The surface covered here is a stretch of β-sheet and its neighbouring loops on the bacterial nitrogen regulatory protein P-II, and the design lying across it is a 79-residue minibinder. All structures and outcomes below are computed predictions; none is a laboratory measurement.

Target sequence: MGLKGILAFIRPSKHQATRQALEAAGVISYTTFRVLGRGRQRGLRFAATPEGPPAIPFLPKQCFSLLIEESQVPAAVEAIQKANRTGKGEHGDGKILVLDVSDAVRISTDERGPAAV

Starting binder: MSLEVENLNSGEIEEATILEMVEIKGPDFRVFFIRARTESGKELLVMLVYDEEDDLPFVFVKVLNDPDDPDEYVAELRN

Each mutant carries one mutation in the binder and is compared with the parent sequence, meaning the best design so far.

Problem: For the mutant with F to D at position 29, indicate the direction of any predicted change in binding.

Solution: Sharply downward. In the parent sequence, F29 on the binder's third strand rests against the target's L97 and L99. With aspartate, no reliable bound arrangement emerges, probably because a small, charged group is a poor partner for leucines. The mutation is dropped.

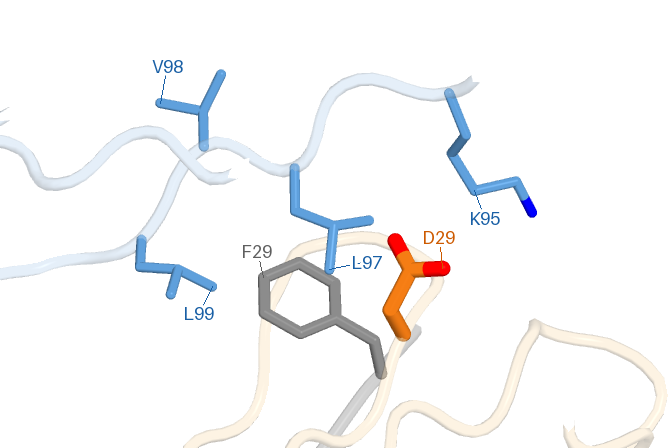
F to D at position 29 near the target's K95, L97, V98 and L99, with the old side chain gray, the new one orange and target residues blue. In every panel, a dashed line is a polar contact in that particular model; the text goes by what most predictions agree on, which may be fewer bonds.

Problem: In predicted binding, is L to Q at position 56 an improvement or a regression?

Solution: Neither; it performs on par. Both side chains, on the binder's fifth strand, only graze the target's R38, so little seems to be at stake in this pose. The binder's V59 gains contact with the target's L36, but the parent sequence stays.

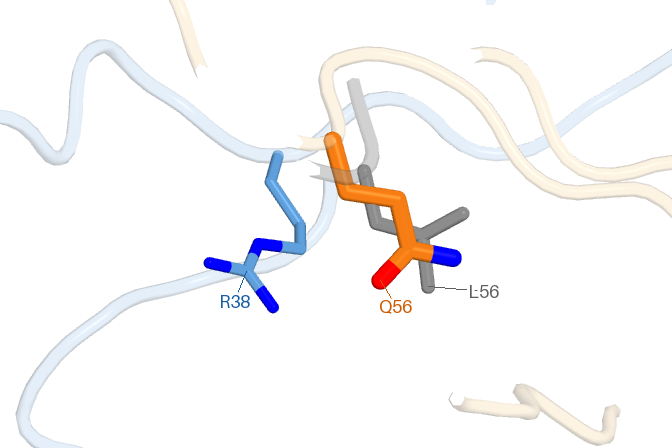
L to Q at position 56, with the target's R38.

Problem: Predict the direction in which F to K at position 58 shifts affinity.

Solution: Downward; predicted affinity drops. The binder's F58, also on the fifth strand, nestles among the target's F9, G37, K61 and K95. Lysine reaches only F9 and V35, and the binder's F60 loses V35, although its V59 gains L36. A flexible, positive chain probably fills this lysine-flanked site less well than a ring. The mutation is dropped.

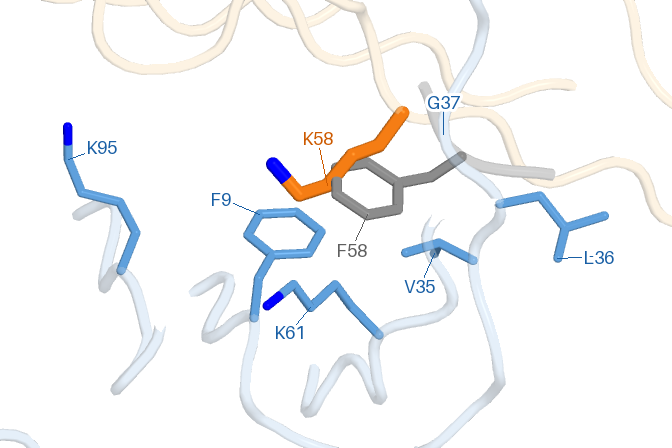
F to K at position 58, with the target's F9, V35, G37, K61 and K95.

Problem: For V to N at position 74, which way, if any, does modelled binding move?

Solution: Downward. V74, on the binder's sixth strand, leans on the target's L36 and F58. Asparagine keeps only the phenylalanine contact, suggesting that a polar amide suits this greasy patch less well. Valine stays.

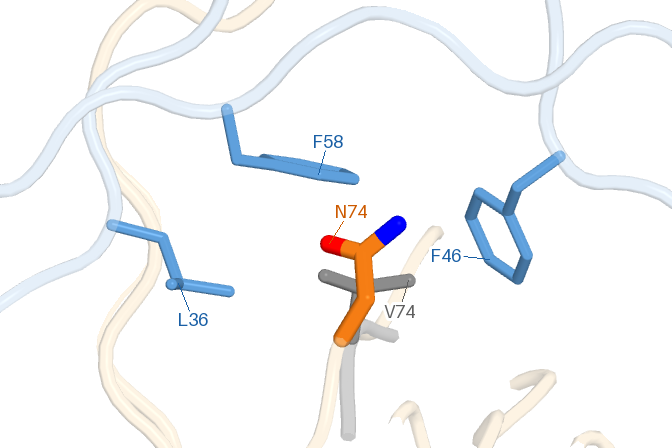
V to N at position 74, with the target's L36, F46 and F58.

Problem: Is the mutant with V to Y at position 49 an improvement or a regression in predicted binding?

Solution: A large regression. V49, on the binder's fourth strand, sits against the target's F9, whereas the tyrosine mutant has no dependable docking position. The likely reason is that a bulky ring cannot fit where valine does. The mutation is dropped.

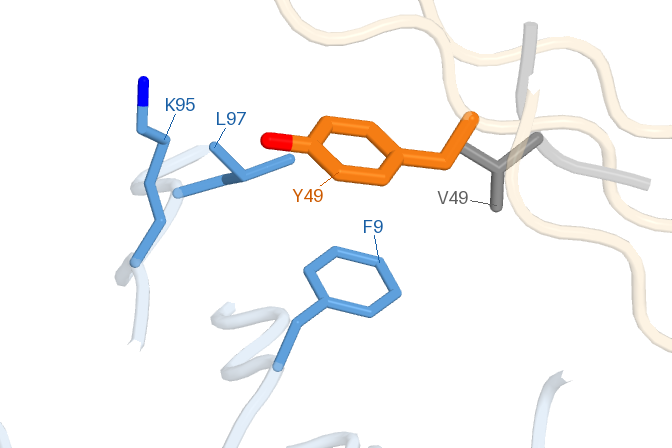
V to Y at position 49, with the target's F9, K95 and L97.

Problem: Predict how L to R at position 45 shifts affinity.

Solution: Upward; predicted affinity rises. Neither residue at this fourth-strand position touches the target consistently, but the binder settles differently. Its E53 gains a salt bridge with the target's K95, its F58 trades the target's F9 and K95 for R38 and G39, and its P57 loses a backbone hydrogen bond with R38. The contacts do not reveal how arginine brings this about. This mutant becomes the parent sequence.

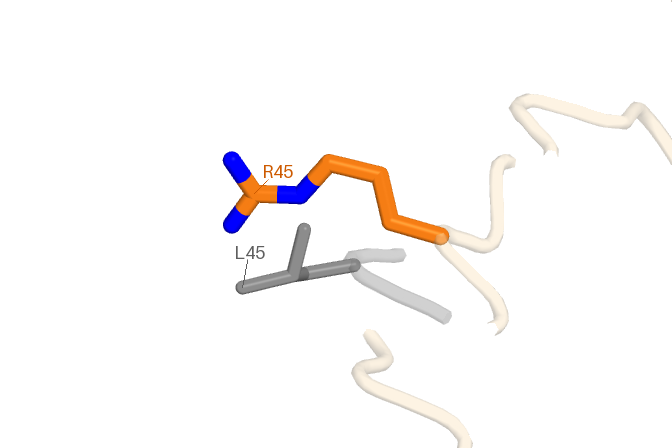
L to R at position 45, with no target residue near enough to be drawn.

Problem: For E to R at position 76, indicate the direction of any predicted change in binding.

Solution: No directional change. E76, on the binder's sixth strand, just brushes the target's R38, and arginine makes no lasting contact. The pose moves: the binder's F58 returns from the target's R38 and G39 to F9 and K61, its V59 gains a backbone hydrogen bond with L36, and its E53 lets go of K95. These changes may cancel out. The parent sequence stays.

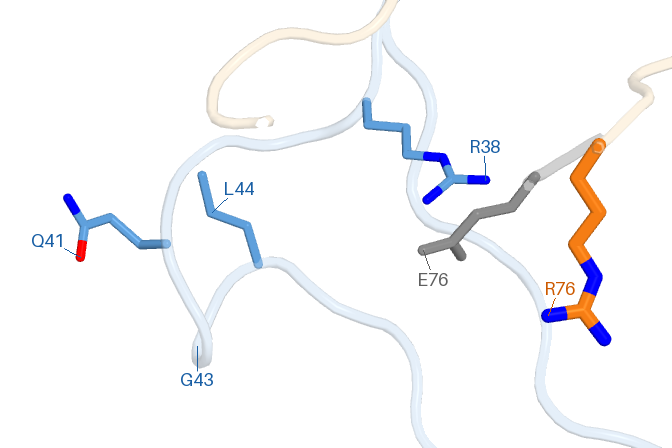
E to R at position 76, with the target's R38, Q41, G43 and L44.

Problem: With R45 in the parent sequence, is L to Q at position 56 an improvement or a regression in modelled binding?

Solution: An improvement. Leucine has no consistent partner here, while glutamine lies against the target's H91 and hydrogen-bonds to it. The binder's V59 loses contact with the target's R38. This mutation was neutral earlier, so its value seems to depend on a pose that brings the amide within reach of the histidine. Q56 joins R45 in the parent sequence.

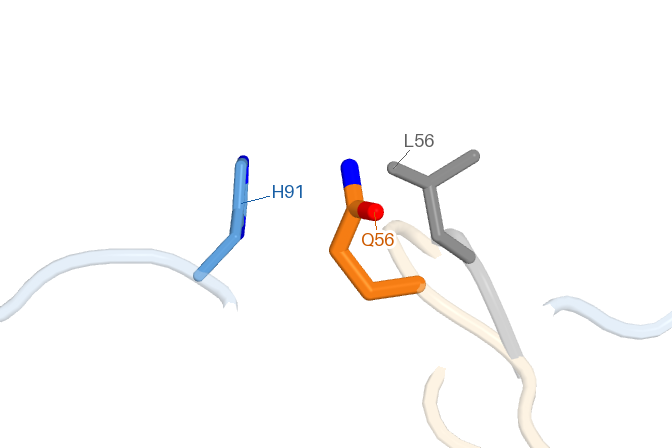
L to Q at position 56, with the target's H91.

Problem: Predict the direction in which F to S at position 60 shifts affinity.

Solution: Steeply downward; predicted affinity drops a long way. The binder's F60, on the fifth strand, spans the target's F9, V35 and K61, and serine retains only F9. The binder's Y50 and V59 also come away from the target's R40, and its Q56 no longer nestles against H91. Removing the ring probably leaves a gap that loosens the wider interface. The mutation is dropped.

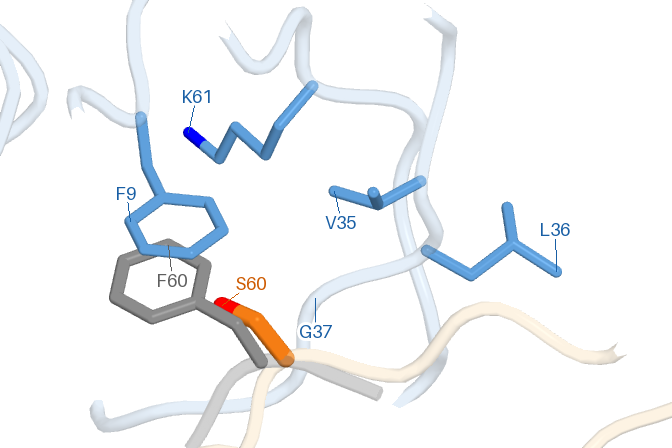
F to S at position 60, with the target's F9, V35 and K61.

Problem: For V to I at position 61, which way, if any, does predicted binding move?

Solution: Downward. The binder's V61, on the fifth strand, forms a backbone hydrogen bond with the target's L36 and touches the target's F58. Isoleucine holds neither, and the pose shifts. The binder's L8 picks up that phenylalanine, but its Q56 loses packing against H91 and its E76 loses a salt bridge with R38. Even one extra carbon may disturb the pairing of the strands. Valine stays.

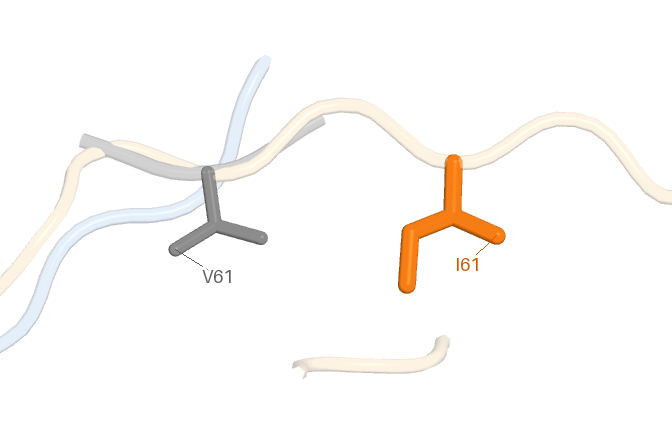
V to I at position 61, with the old binder laid onto the new pose and no target residue near enough to be drawn.

Problem: In predicted binding, is Q to K at position 56 an improvement or a regression?

Solution: A regression. Glutamine's hydrogen bond and packing with the target's H91 give way to a glancing contact with R38. The binder moves, and its Y50 and P57 lose their hold on the target's R40, including the backbone hydrogen bond from P57. A positive charge may be unwelcome near these arginines. Glutamine stays.

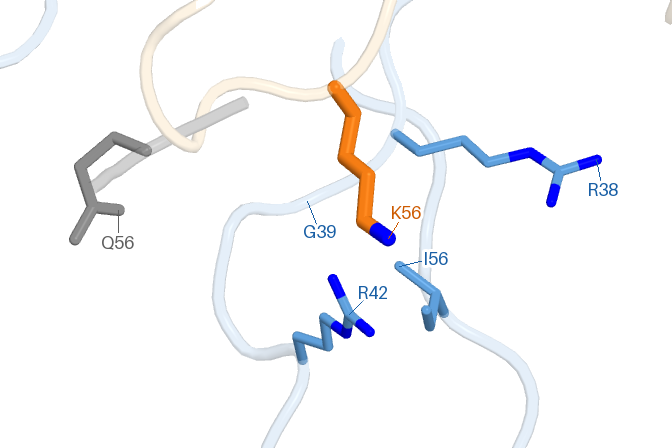
Q to K at position 56, with the old binder laid onto the new pose and the target's R38, G39, R42 and I56 drawn.

Problem: Predict how I to K at position 13 shifts affinity.

Solution: In neither direction; affinity is expected to stay about level. Neither residue on the binder's second strand engages the target steadily, which probably explains the tolerance. The parent sequence stays.

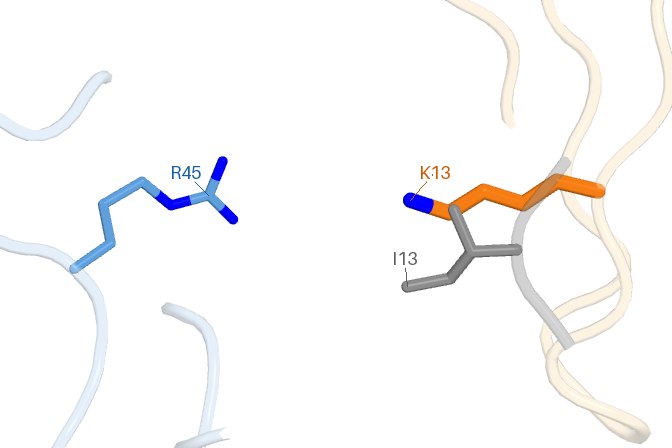
I to K at position 13, with the target's R45.

Problem: For F to A at position 29, indicate the direction of any predicted change in binding.

Solution: Downward. Phenylalanine covers the target's L97 and L99, while alanine reaches only L97. Together with the aspartate mutant, this suggests that the site needs size as well as nonpolar character. The mutation is dropped.

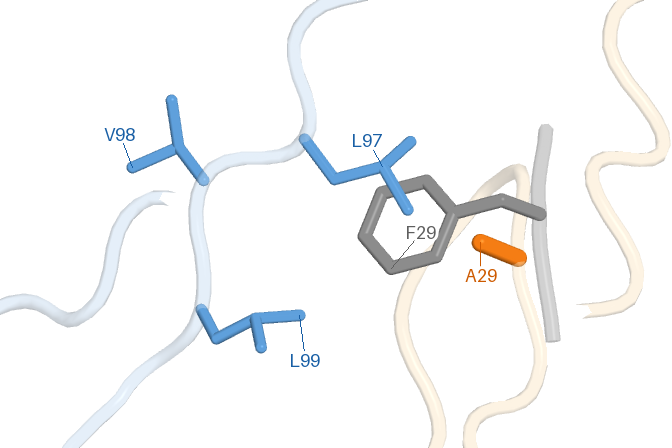
F to A at position 29, with the target's L97, V98 and L99.

Problem: Is P to E at position 57 an improvement or a regression in modelled binding?

Solution: A large improvement. Proline, on the binder's fifth strand, lies against the target's R40 and shares a backbone hydrogen bond with it. Glutamate instead pairs its backbone with the target's R38, rests against R38 and F58, and forms salt bridges with R38 and R40. Its charge complements the arginines, and it supplies the backbone NH that proline lacks; both may help.

The pose shifts too. The binder's M47 reaches the target's L7, its D54 forms a salt bridge with K95, and its D55 bonds to the backbone of R40. These gains apparently outweigh the binder's Y50 leaving R40 and its Q56 leaving H91. E57 joins the parent sequence.

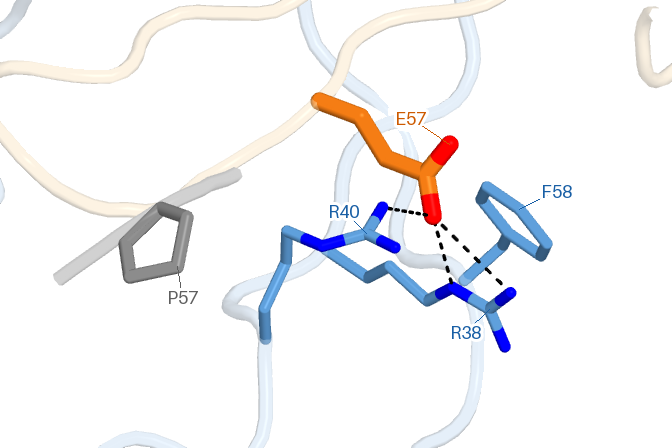
P to E at position 57, with the old binder laid onto the new pose and the target's R38, R40 and F58 drawn.

Problem: Predict the direction in which F to Y at position 60 shifts affinity.

Solution: Neither direction; predicted affinity is about the same. Both rings lie against the target's F33 and V35. Set beside the serine mutant, this suggests that the ring matters and an added hydroxyl is tolerated. The parent sequence stays.

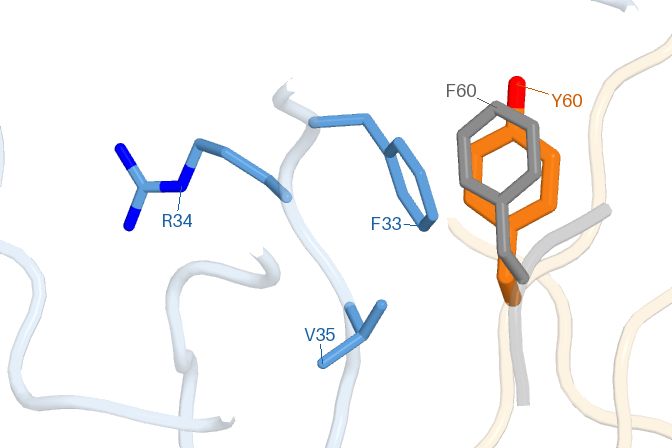
F to Y at position 60, with the target's F33, R34 and V35.

Problem: For E to D at position 53, which way, if any, does predicted binding move?

Solution: There is no clear change. Either acid in this binder loop forms a salt bridge with the target's K95, so chain length seems unimportant. The binder's Y50 and E57 gain packing against the target's R40 without evident benefit. Glutamate stays.

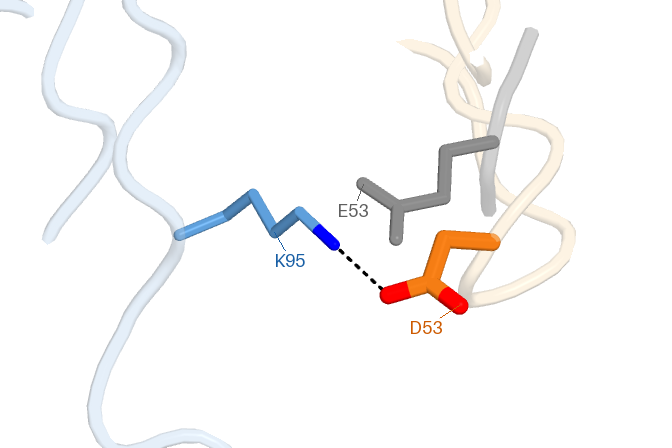
E to D at position 53, with the target's K95.

Problem: In predicted binding, is D to Q at position 54 an improvement or a regression?

Solution: Neither; it performs on par. Aspartate in the same loop forms a salt bridge with the target's K95, which glutamine merely skims, and the binder's D55 loses contact with R42. The bridge may be dispensable because the binder's D51 and E53 also pair with that lysine. The parent sequence stays.

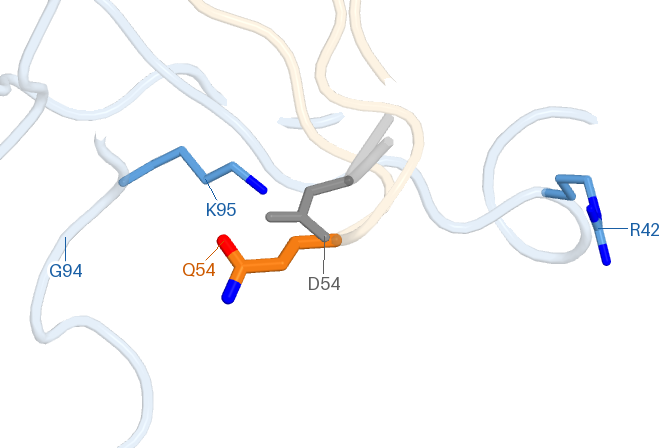
D to Q at position 54, with the target's R42, G94 and K95.

The best design overall carries L to R at position 45, L to Q at position 56 and P to E at position 57. It is predicted to bind far better than the starting binder, with a confidently modelled interface.

Final binder: MSLEVENLNSGEIEEATILEMVEIKGPDFRVFFIRARTESGKELRVMLVYDEEDDQEFVFVKVLNDPDDPDEYVAELRN

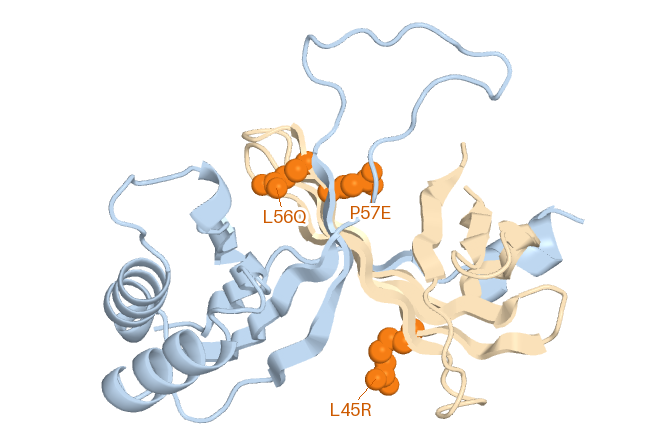
The whole final complex, with the target pale blue, the binder pale orange and the side chains that differ from the start as orange spheres.

The predictions favor a binder that pairs a strand with the target's backbone, through binder positions 55, 57 and 59 opposite R40, R38 and L36, and covers the adjacent sheet with nonpolar side chains. They favor phenylalanine at binder position 29 over the target's L97 and L99, phenylalanine at 58 by F9, and phenylalanine or tyrosine at 60 over F33 and V35. Compact valines suit 49, 61 and 74, while M47 lies across the target's L7, F9 and F33.

Around this core, the predictions favor acids facing the target's basic residues: glutamate at binder position 57 for R38 and R40, and a cluster at 51, 53 and 54 for K95, of which 54 appears expendable. R45 and Q56 help when introduced, though neither is among the final interface contacts. The changes to avoid are shrinking the aromatic residues or replacing them with charges, enlarging 49 or 61, making 74 polar, and placing lysine at 56 near the target's arginines.